The target was a pentatricopeptide repeat-containing protein from asterids.

Target sequence: MDFKLRNFDSAPYTIWLIGLCQAGRSEEALKIFNILEECGINVSPPSCVMLIRNLCREQNLDQAMDIFLYTLEKGFMLMPRICNQLLKCLLCSQGKAKHALDLVNRMKSMGYDLDSCLHQTTKFLLRGHWNTREMENASPGQTL

Starting minibinder sequence: MSRRRRRRELLARLEEIAEEIRGADAERAKELFREFGRVYYELVQALRDDDEEAREIFREIVEKAEIFLRAIKRLAR

Predicted complex (target, then binder):
């Protein structure tokens, strides 16, 4: 009863994930993130933000998406800036647009206000990929 | 040398904490959990320079963190 991981102060571990990212050690940071998750220790939103930003910069978008999905599962509402960064990277990356669309649907399900959360540029990119999918599936001569 | 000595002293401290957790009670485990995180942070700060030693130590700190955190999880269950 007295010994639960949820009652532990995880702030130092949050800081060292950020430090690993600042040192350019995203692979090591990800290993630590996975161990913390397996142990049931919550990774803080600032650490998740730093991980997503660095993974996007490194074009490691599958793992950035995994971190974002972790935040949705834990009920963390990330800043709109980070949501837009990840979505833009996914939408501009070959083969990741469907993942971006699925992610937007998950964000809506988890209570994100997409009208206020997404920038006009991100909304435009989403509509462009949706329209491309529709055109690939559309019959000749179809309008709207 | 003092940078290398500082790095190795912090790494040795992490190893000591990981060993101590094996016999710790709940209150000591909470203290060790906090201290491990703090010492780890100090070590990462001492590794800011990108050099060959730093790369080697980053691998070691991941290994020590895994050992320690898994021991903590066993004590919590």
């Amino acid at each position: 009863m007295d010994f639960k991981l949820r009652n532990f102060d995880s702030a130092p571990y949050t800081i060292w994930l950020i430090g690993l990212c600042q040192a350019g050690r995203s692979e090591e940071a990800l290993k630590i993130f996975n161990i913390l998750e397996e142990c049931g220790i919550n990774v803080s939103p600032p650490s998740c933000v730093m991980l997503i930003r660095n993974l996007c910069r490194e074009q490691n978008l599958d793992q950035a998406m995994d971190i974002f999905l972790y935040t949705l599962e834990k009920g963390f509402m990330l800043m709109p800036r980070i949501c837009n960064q990840l979505l833009k990277c996914l939408l501009c990356s070959q083969g990741k647009a469907k993942h971006a669309l699925d992610l937007v649907n998950r964000m809506k399900s988890m209570g994100y206000d997409l009208d206020s959360c997404l920038h006009q540029t991100t909304k435009f990119l989403l509509r462009g990929h949706w329209n491309t999918r529709e055109m690939e599936n559309a019959s000749p001569g179809q309008t709207l | 040398m003092s940078r290398r000595r500082r790095r190795r002293e912090l790494l040795a401290r992490l190893e000591e904490i990981a060993e101590e957790i094996r016999g710790a009670d709940a209150e000591r485990a909470k203290e060790l959990f906090r201290e491990f995180g703090r010492v780890y942070y100090e070590l990462v700060q001492a590794l800011r320079d990108d050099d060959e030693e730093a790369r080697e130590i980053f691998r070691e700190i991941v290994e020590k963190a895994e050992i320690f955190l898994r021991a903590i999880k066993r004590l919590a269950r």

Nothing here was measured; every structure and outcome is a computed prediction.

The first variant carried R55V/F58N/I72M/A76K, and the takeaway was that predicted binding deteriorated. All four substitutions lay in binder helix 3. Neither this variant nor the starting design could be placed reliably on the target, so no contact explained the decline. The starting design remained the reference, the best design so far and the basis for the next variant.

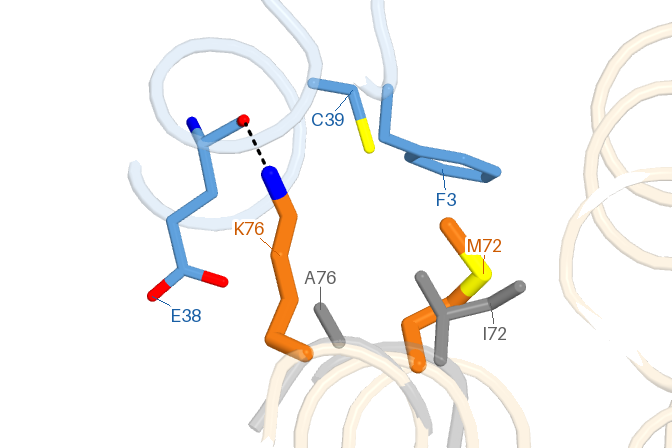
A76K and I72M near target Phe3, Glu38 and Cys39, with the old binder laid onto the new pose, old side chains in gray, new ones in orange and target residues in blue. Each close-up shows one of several predicted models, with close polar atoms joined by dashes; some don't hold up in repeat predictions, and the text doesn't count them.

After F33Y, predicted affinity held about level. The substitution added a hydroxyl to an aromatic ring in binder helix 2, but the binding geometry stayed uncertain, and it was not kept.

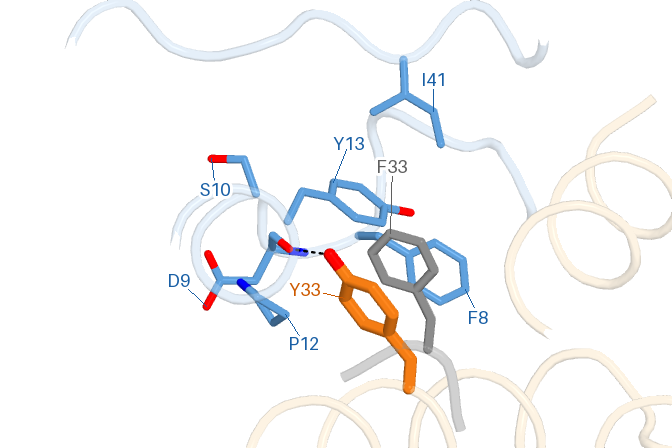
F33Y with target Phe8, Asp9, Pro12 and Tyr13.

Taken on its own, I72R appeared to disfavor modelled binding. It replaced a branched hydrophobic side chain in helix 3 with a long, positively charged one. Without a dependable model of either complex, the cause remained unclear, and the reference stood.

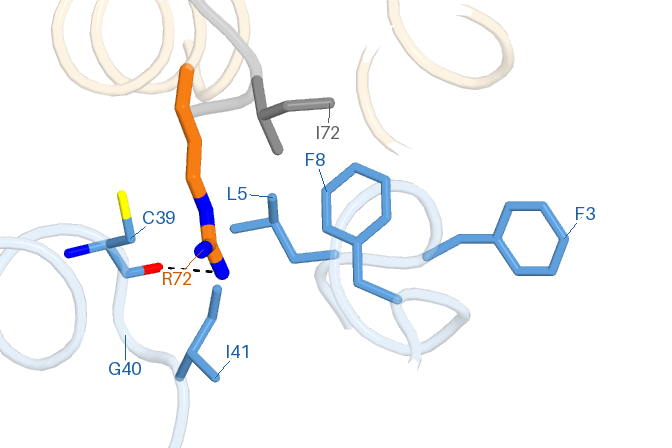
I72R with target Phe3, Leu5, Phe8 and Cys39.

For F33L/R59K, the takeaway was that predicted binding improved. The binder now had a well-defined position on the target, with its Leu33 in helix 2 resting against target Phe8, Pro12, Tyr13 and Trp16. Binder Lys59, in helix 3, made no consistent contact. Leucine may have fitted among those rings more easily than a rigid phenylalanine or tyrosine, although the two substitutions were not tested separately. Both went into the new reference.

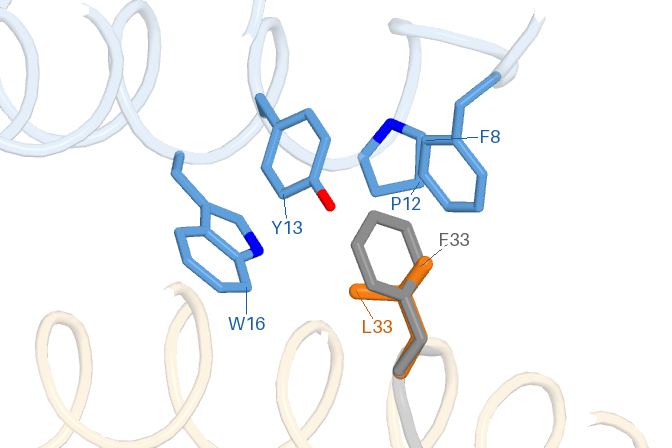
F33L with target Phe8, Pro12, Tyr13 and Trp16, the old binder laid onto the new pose.

As a result of Y40L, predicted affinity decreased sharply. Binder Tyr40, in helix 2, had lain against target Trp16 and Leu20 and hydrogen-bonded to the Trp16 backbone. With leucine there, the binder could no longer be placed with confidence. Leucine is hydrophobic too, so the result suggested a need for something more specific, perhaps the reach and flat face of a ring. Tyrosine was retained.

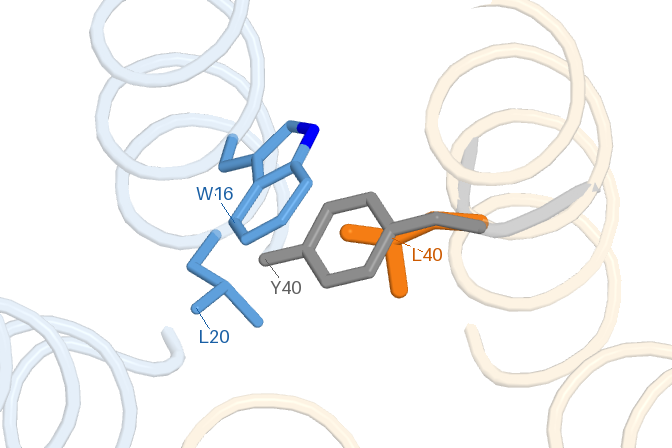
Y40L laid onto the earlier pose, with target Trp16 and Leu20.

By itself, R70I appeared to strongly disfavor computed binding. Binder Arg70, in helix 3, had formed a salt bridge with target Glu38. Isoleucine is short and uncharged and cannot pair with a carboxylate, which may be why the complex became ill-defined. The reference was unchanged.

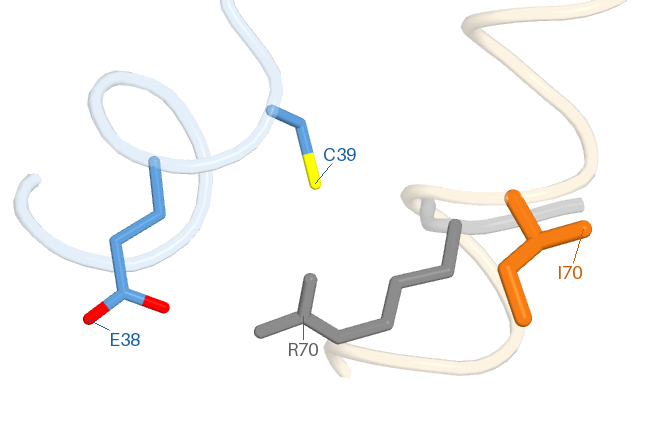
R70I laid onto the earlier pose, with target Glu38 and Cys39.

The takeaway for R70Y was that predicted binding deteriorated greatly, again without a reliable placement. Tyrosine is longer than isoleucine and can donate a hydrogen bond, but it offered target Glu38 no positive charge either. Together, the two variants suggested that this reference depended on charge at binder position 70, and arginine stayed.

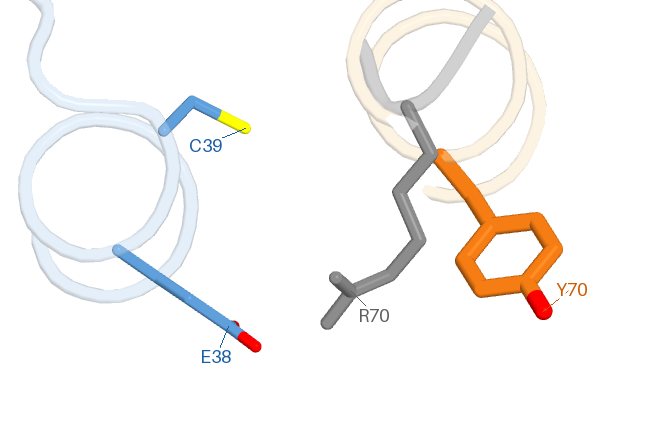
R70Y with target Glu38 and Cys39.

As a result of A65M, predicted affinity increased greatly. Binder Ala65, in helix 3, had contacted only target Trp16, whereas methionine reached Ile32 as well. Its flexible, nonpolar side chain probably filled space that alanine had left open between them.

The effects spread across the interface. Binder Tyr40 gained a hydrogen bond to the backbone of target Leu20, binder Glu66 formed a salt bridge with target Lys31, and binder Phe68 settled against target Trp16. The bridge from binder Arg70 to target Glu38 disappeared, so that pairing was evidently dispensable in this setting. This variant became the reference.

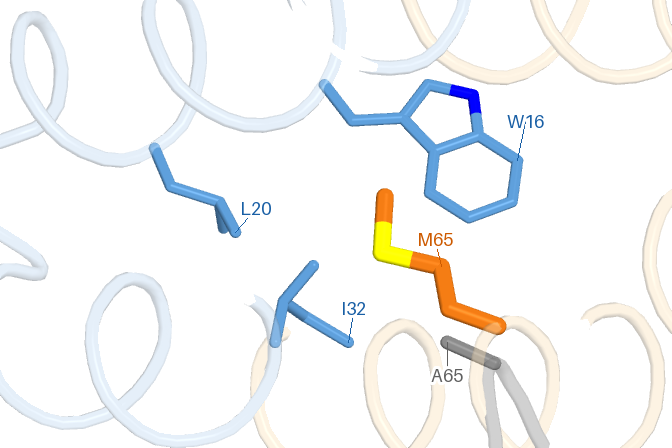
A65M with target Trp16, Leu20 and Ile32.

Taken on its own, E66T appeared to weigh heavily against predicted binding. Besides pairing with target Lys31, binder Glu66 had leaned on target Ile35. Threonine lacks both the charge and the length of glutamate and is less comfortable in a helix, and any of these differences could have left the binder's position unresolved. The substitution was dropped.

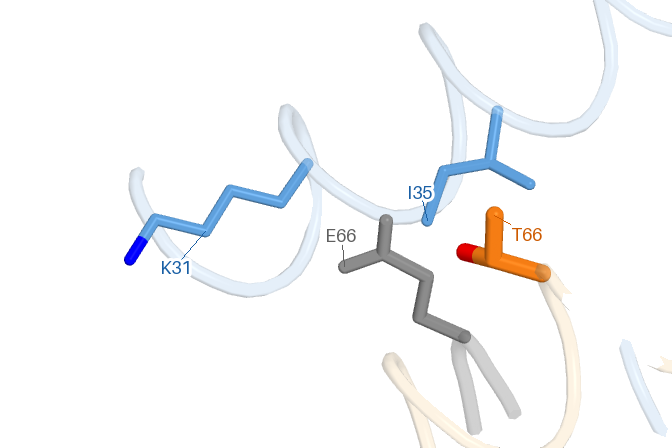
E66T with target Lys31 and Ile35.

With V62I, the takeaway was that modelled binding deteriorated badly. In binder helix 3, isoleucine touched target Glu28 and Ile32 just as valine had, but the nearby salt bridge from binder Glu66 to target Lys31 was lost. The extra carbon may have crowded a snug site, though the contacts hardly accounted for so large a decline. The reference kept valine.

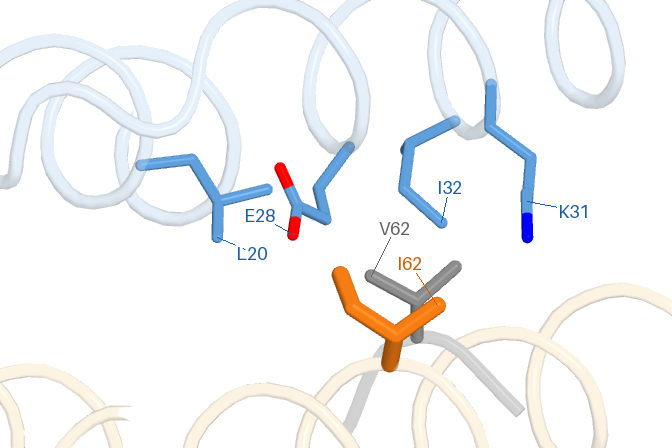
V62I with target Leu20, Glu28, Lys31 and Ile32.

Following A54Y, computed affinity decreased steeply. Binder Ala54, in helix 3, had only grazed target Arg25, and the tyrosine variant gave no trustworthy complex. The loss of such a faint contact explained little; possibly there was no room for a bulky ring. Alanine stayed.

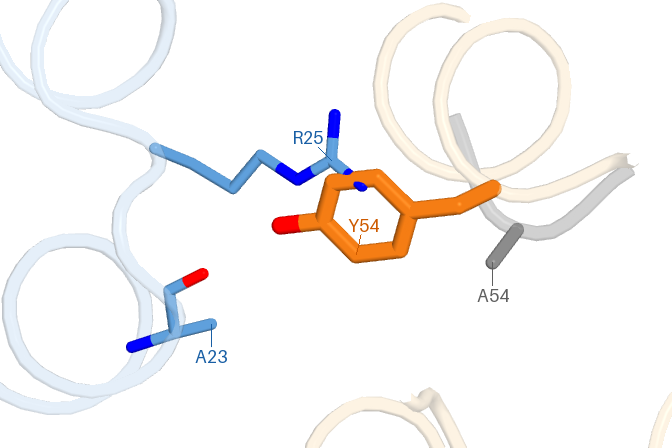
A54Y laid onto the earlier pose, with target Ala23 and Arg25.

Taken together, L33Y/F58Y/K59N/A76V appeared to strongly disfavor predicted binding, and the binding geometry became uncertain. In the reference, binder Leu33 had occupied the patch formed by target Phe8, Pro12, Tyr13 and Trp16, and binder Phe58 had covered target Leu20, Ala23 and Arg25. Binder Lys59 had brushed target Glu28, while binder Ala76 had sat against target Lys4 and Leu5. Added bulk or polarity could have disturbed several of these sites, so no single substitution could be blamed. None was kept.

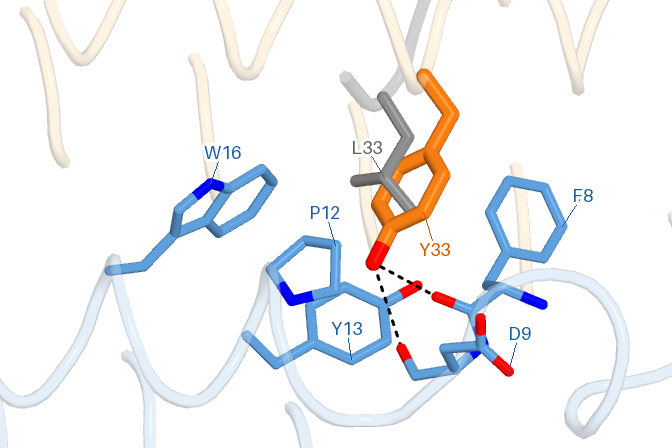
L33Y with target Phe8, Pro12, Tyr13 and Trp16.

The takeaway for Y40F was that predicted binding improved. Removing the hydroxyl cost the hydrogen bonds to the backbone of target Trp16 and Leu20, but the ring kept its contacts with target Ile15 and Trp16 and now also lay against Gly19 and Leu20. Glycine has no side chain, which lets a flat ring come close to a helix. Read alongside Y40L, this suggested that the ring mattered more than the hydrogen bonds. Phe40 entered the reference.

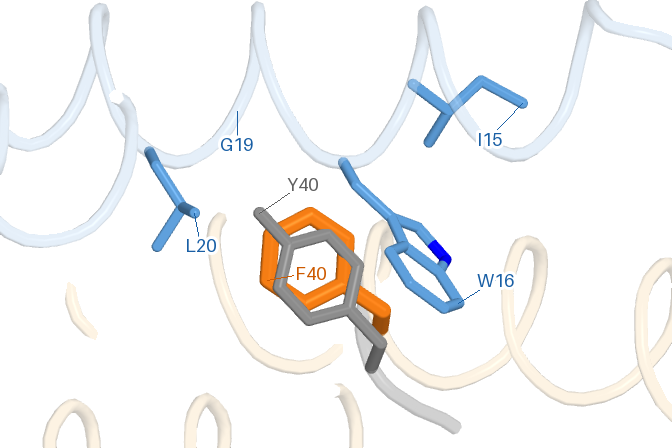
Y40F with target Ile15, Trp16, Gly19 and Leu20.

As a result of V62T, predicted affinity fell a long way, and the binder lost its well-defined position. Binder Val62 had contacted target Glu28 and Ile32. Threonine has nearly the same shape but swaps a methyl for a hydroxyl, which is costly to bury beside an isoleucine. Since V62I had also fared poorly, the site seemed to select for both size and nonpolar character. Valine was retained.

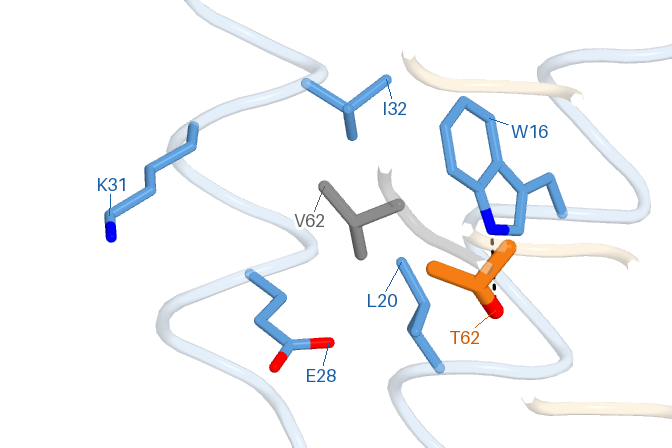
V62T with target Leu20, Glu28, Lys31 and Ile32.

As a pair, F36V/L69A appeared to disfavor computed binding severely. Binder Phe36, in helix 2, had touched target Trp16, and binder Leu69, in helix 3, had nestled among target Tyr13, Trp16, Ile35 and Leu36. Shrinking both probably hollowed out the hydrophobic center of the interface, though the variant could not be placed well enough to confirm it. The pair was discarded.

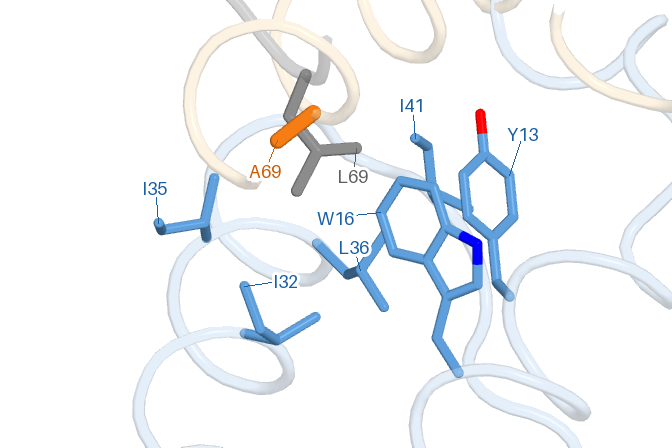
L69A laid onto the earlier pose, with target Tyr13, Trp16, Ile35 and Leu36.

For K30I/L69F, the takeaway was a large deterioration in predicted binding, with no dependable complex. Binder Lys30, in helix 2, had rested on target Phe8, and isoleucine might not have reached as far. Phenylalanine, meanwhile, may have overfilled the site that binder Leu69 had occupied beside target Trp16 and Ile35. Either substitution could have been responsible, and the reference stood.

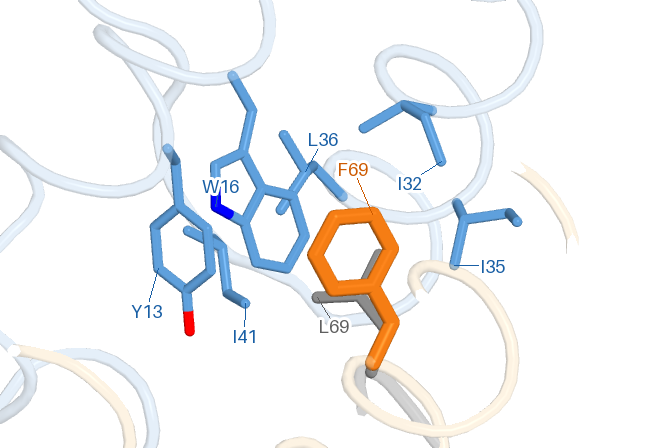
L69F laid onto the earlier pose, with target Tyr13, Trp16, Ile35 and Leu36.

As a result of M65R, modelled affinity decreased sharply. Binder Met65 had been tucked against target Trp16, Leu20 and Ile32, whereas the arginine variant had no clear placement. Arginine is also long and flexible, but its charge would have found no counter-charge among those residues. The earlier gain over alanine therefore seemed to require nonpolar length, and methionine stayed.

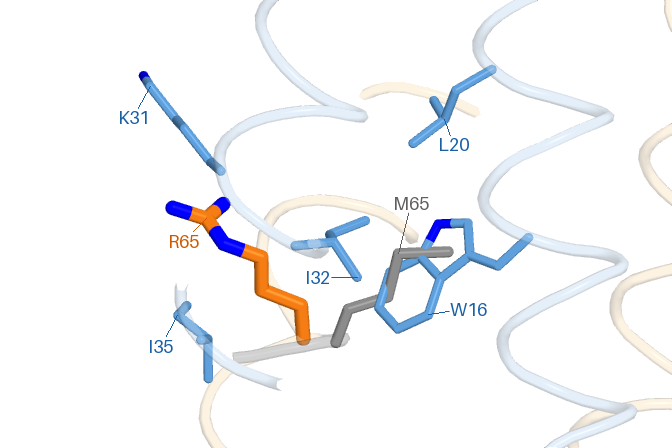
M65R with target Trp16, Leu20, Lys31 and Ile32.

Taken as a set, F36H/G37A/E42Q/L69I appeared to favor predicted binding. In helix 2, binder His36 preserved phenylalanine's contact with target Trp16 and added a hydrogen bond to it. Binder Ala37 sat against target Pro12 and Ile15, where glycine had only skimmed Ile15 and Trp16. Binder position 42 had no lasting contact before or after. In helix 3, binder Ile69 kept target Trp16, Ile35 and Leu36, gave up Tyr13, and gained Ile32 and Cys39.

Elsewhere, binder Tyr41 came to lie on target Ile15 and Gly19 and hydrogen-bonded to target Gln22. Binder Phe40 lost touch with target Ile15, and binder Glu66 lost its bridge to target Lys31. Broader packing and new hydrogen bonds plausibly outweighed those losses, but the credit belonged to the whole set, which was carried into the reference.

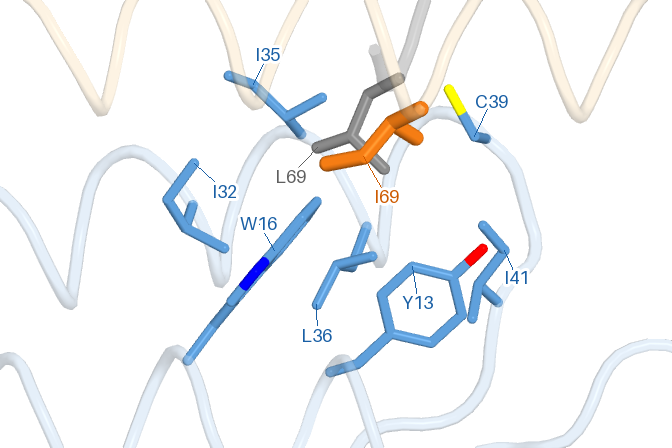
L69I with target Tyr13, Trp16, Ile32, Ile35, Leu36 and Cys39.

The takeaway for F68V/I72V was that predicted binding held roughly steady. In helix 3, binder Val68 still touched target Trp16, as phenylalanine had. Binder Val72 contacted target Phe8, where isoleucine had only brushed Leu5 and Tyr13. Either both positions tolerated smaller side chains or their effects cancelled, and the reference was left as it was.

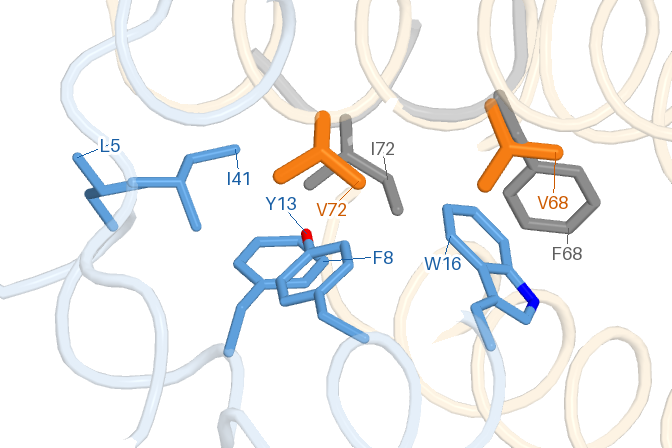
I72V and F68V with target Leu5, Phe8, Tyr13 and Trp16.

The best design overall thus carried F33L/F36H/G37A/Y40F/E42Q/R59K/A65M/L69I. It was predicted to bind far better than the starting design, and its interface was modelled with confidence.

Final sequence: MSRRRRRRELLARLEEIAEEIRGADAERAKELLREHARVFYQLVQALRDDDEEAREIFKEIVEKMEIFIRAIKRLAR

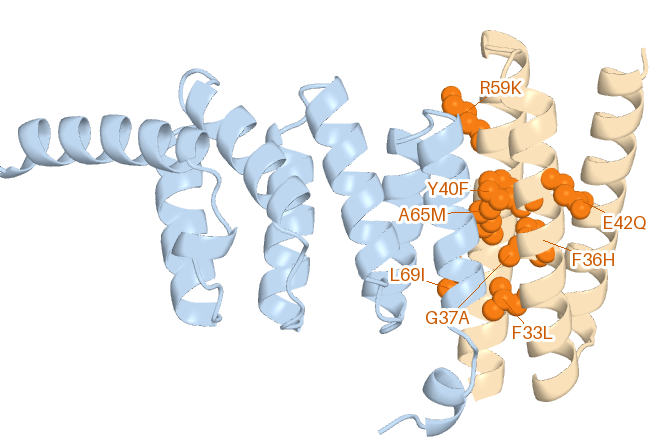
The whole final complex, with the target in pale blue, the binder in pale orange and side chains that differ from the start as orange spheres.

The predictions favored a binder that surrounded target Trp16 with closely fitted, mostly nonpolar side chains from two helices. On binder helix 2, that meant leucine at 33 and an aromatic ring at 40, preferably phenylalanine, with His36 and Ala37 supported only as part of a set. On binder helix 3, it meant a small nonpolar valine at 62, a long nonpolar methionine at 65 and a medium aliphatic residue at 69. Binder Phe58 extended this surface over target Leu20 and Ala23.

Around that center, the favored design made polar contacts: binder Arg34 paired with target Asp9, binder Tyr41 hydrogen-bonded to target Gln22, and binder Arg70 once again paired with target Glu38. The predictions supported keeping binder Arg70 and Glu66, even though their salt bridges came and went. They disfavored a bulky ring at binder position 54, leucine at 40, a larger or more polar residue at 62, and arginine at 65 or 72. Less certainly, since those substitutions came in pairs, they also argued against either a very small or an aromatic side chain at 69.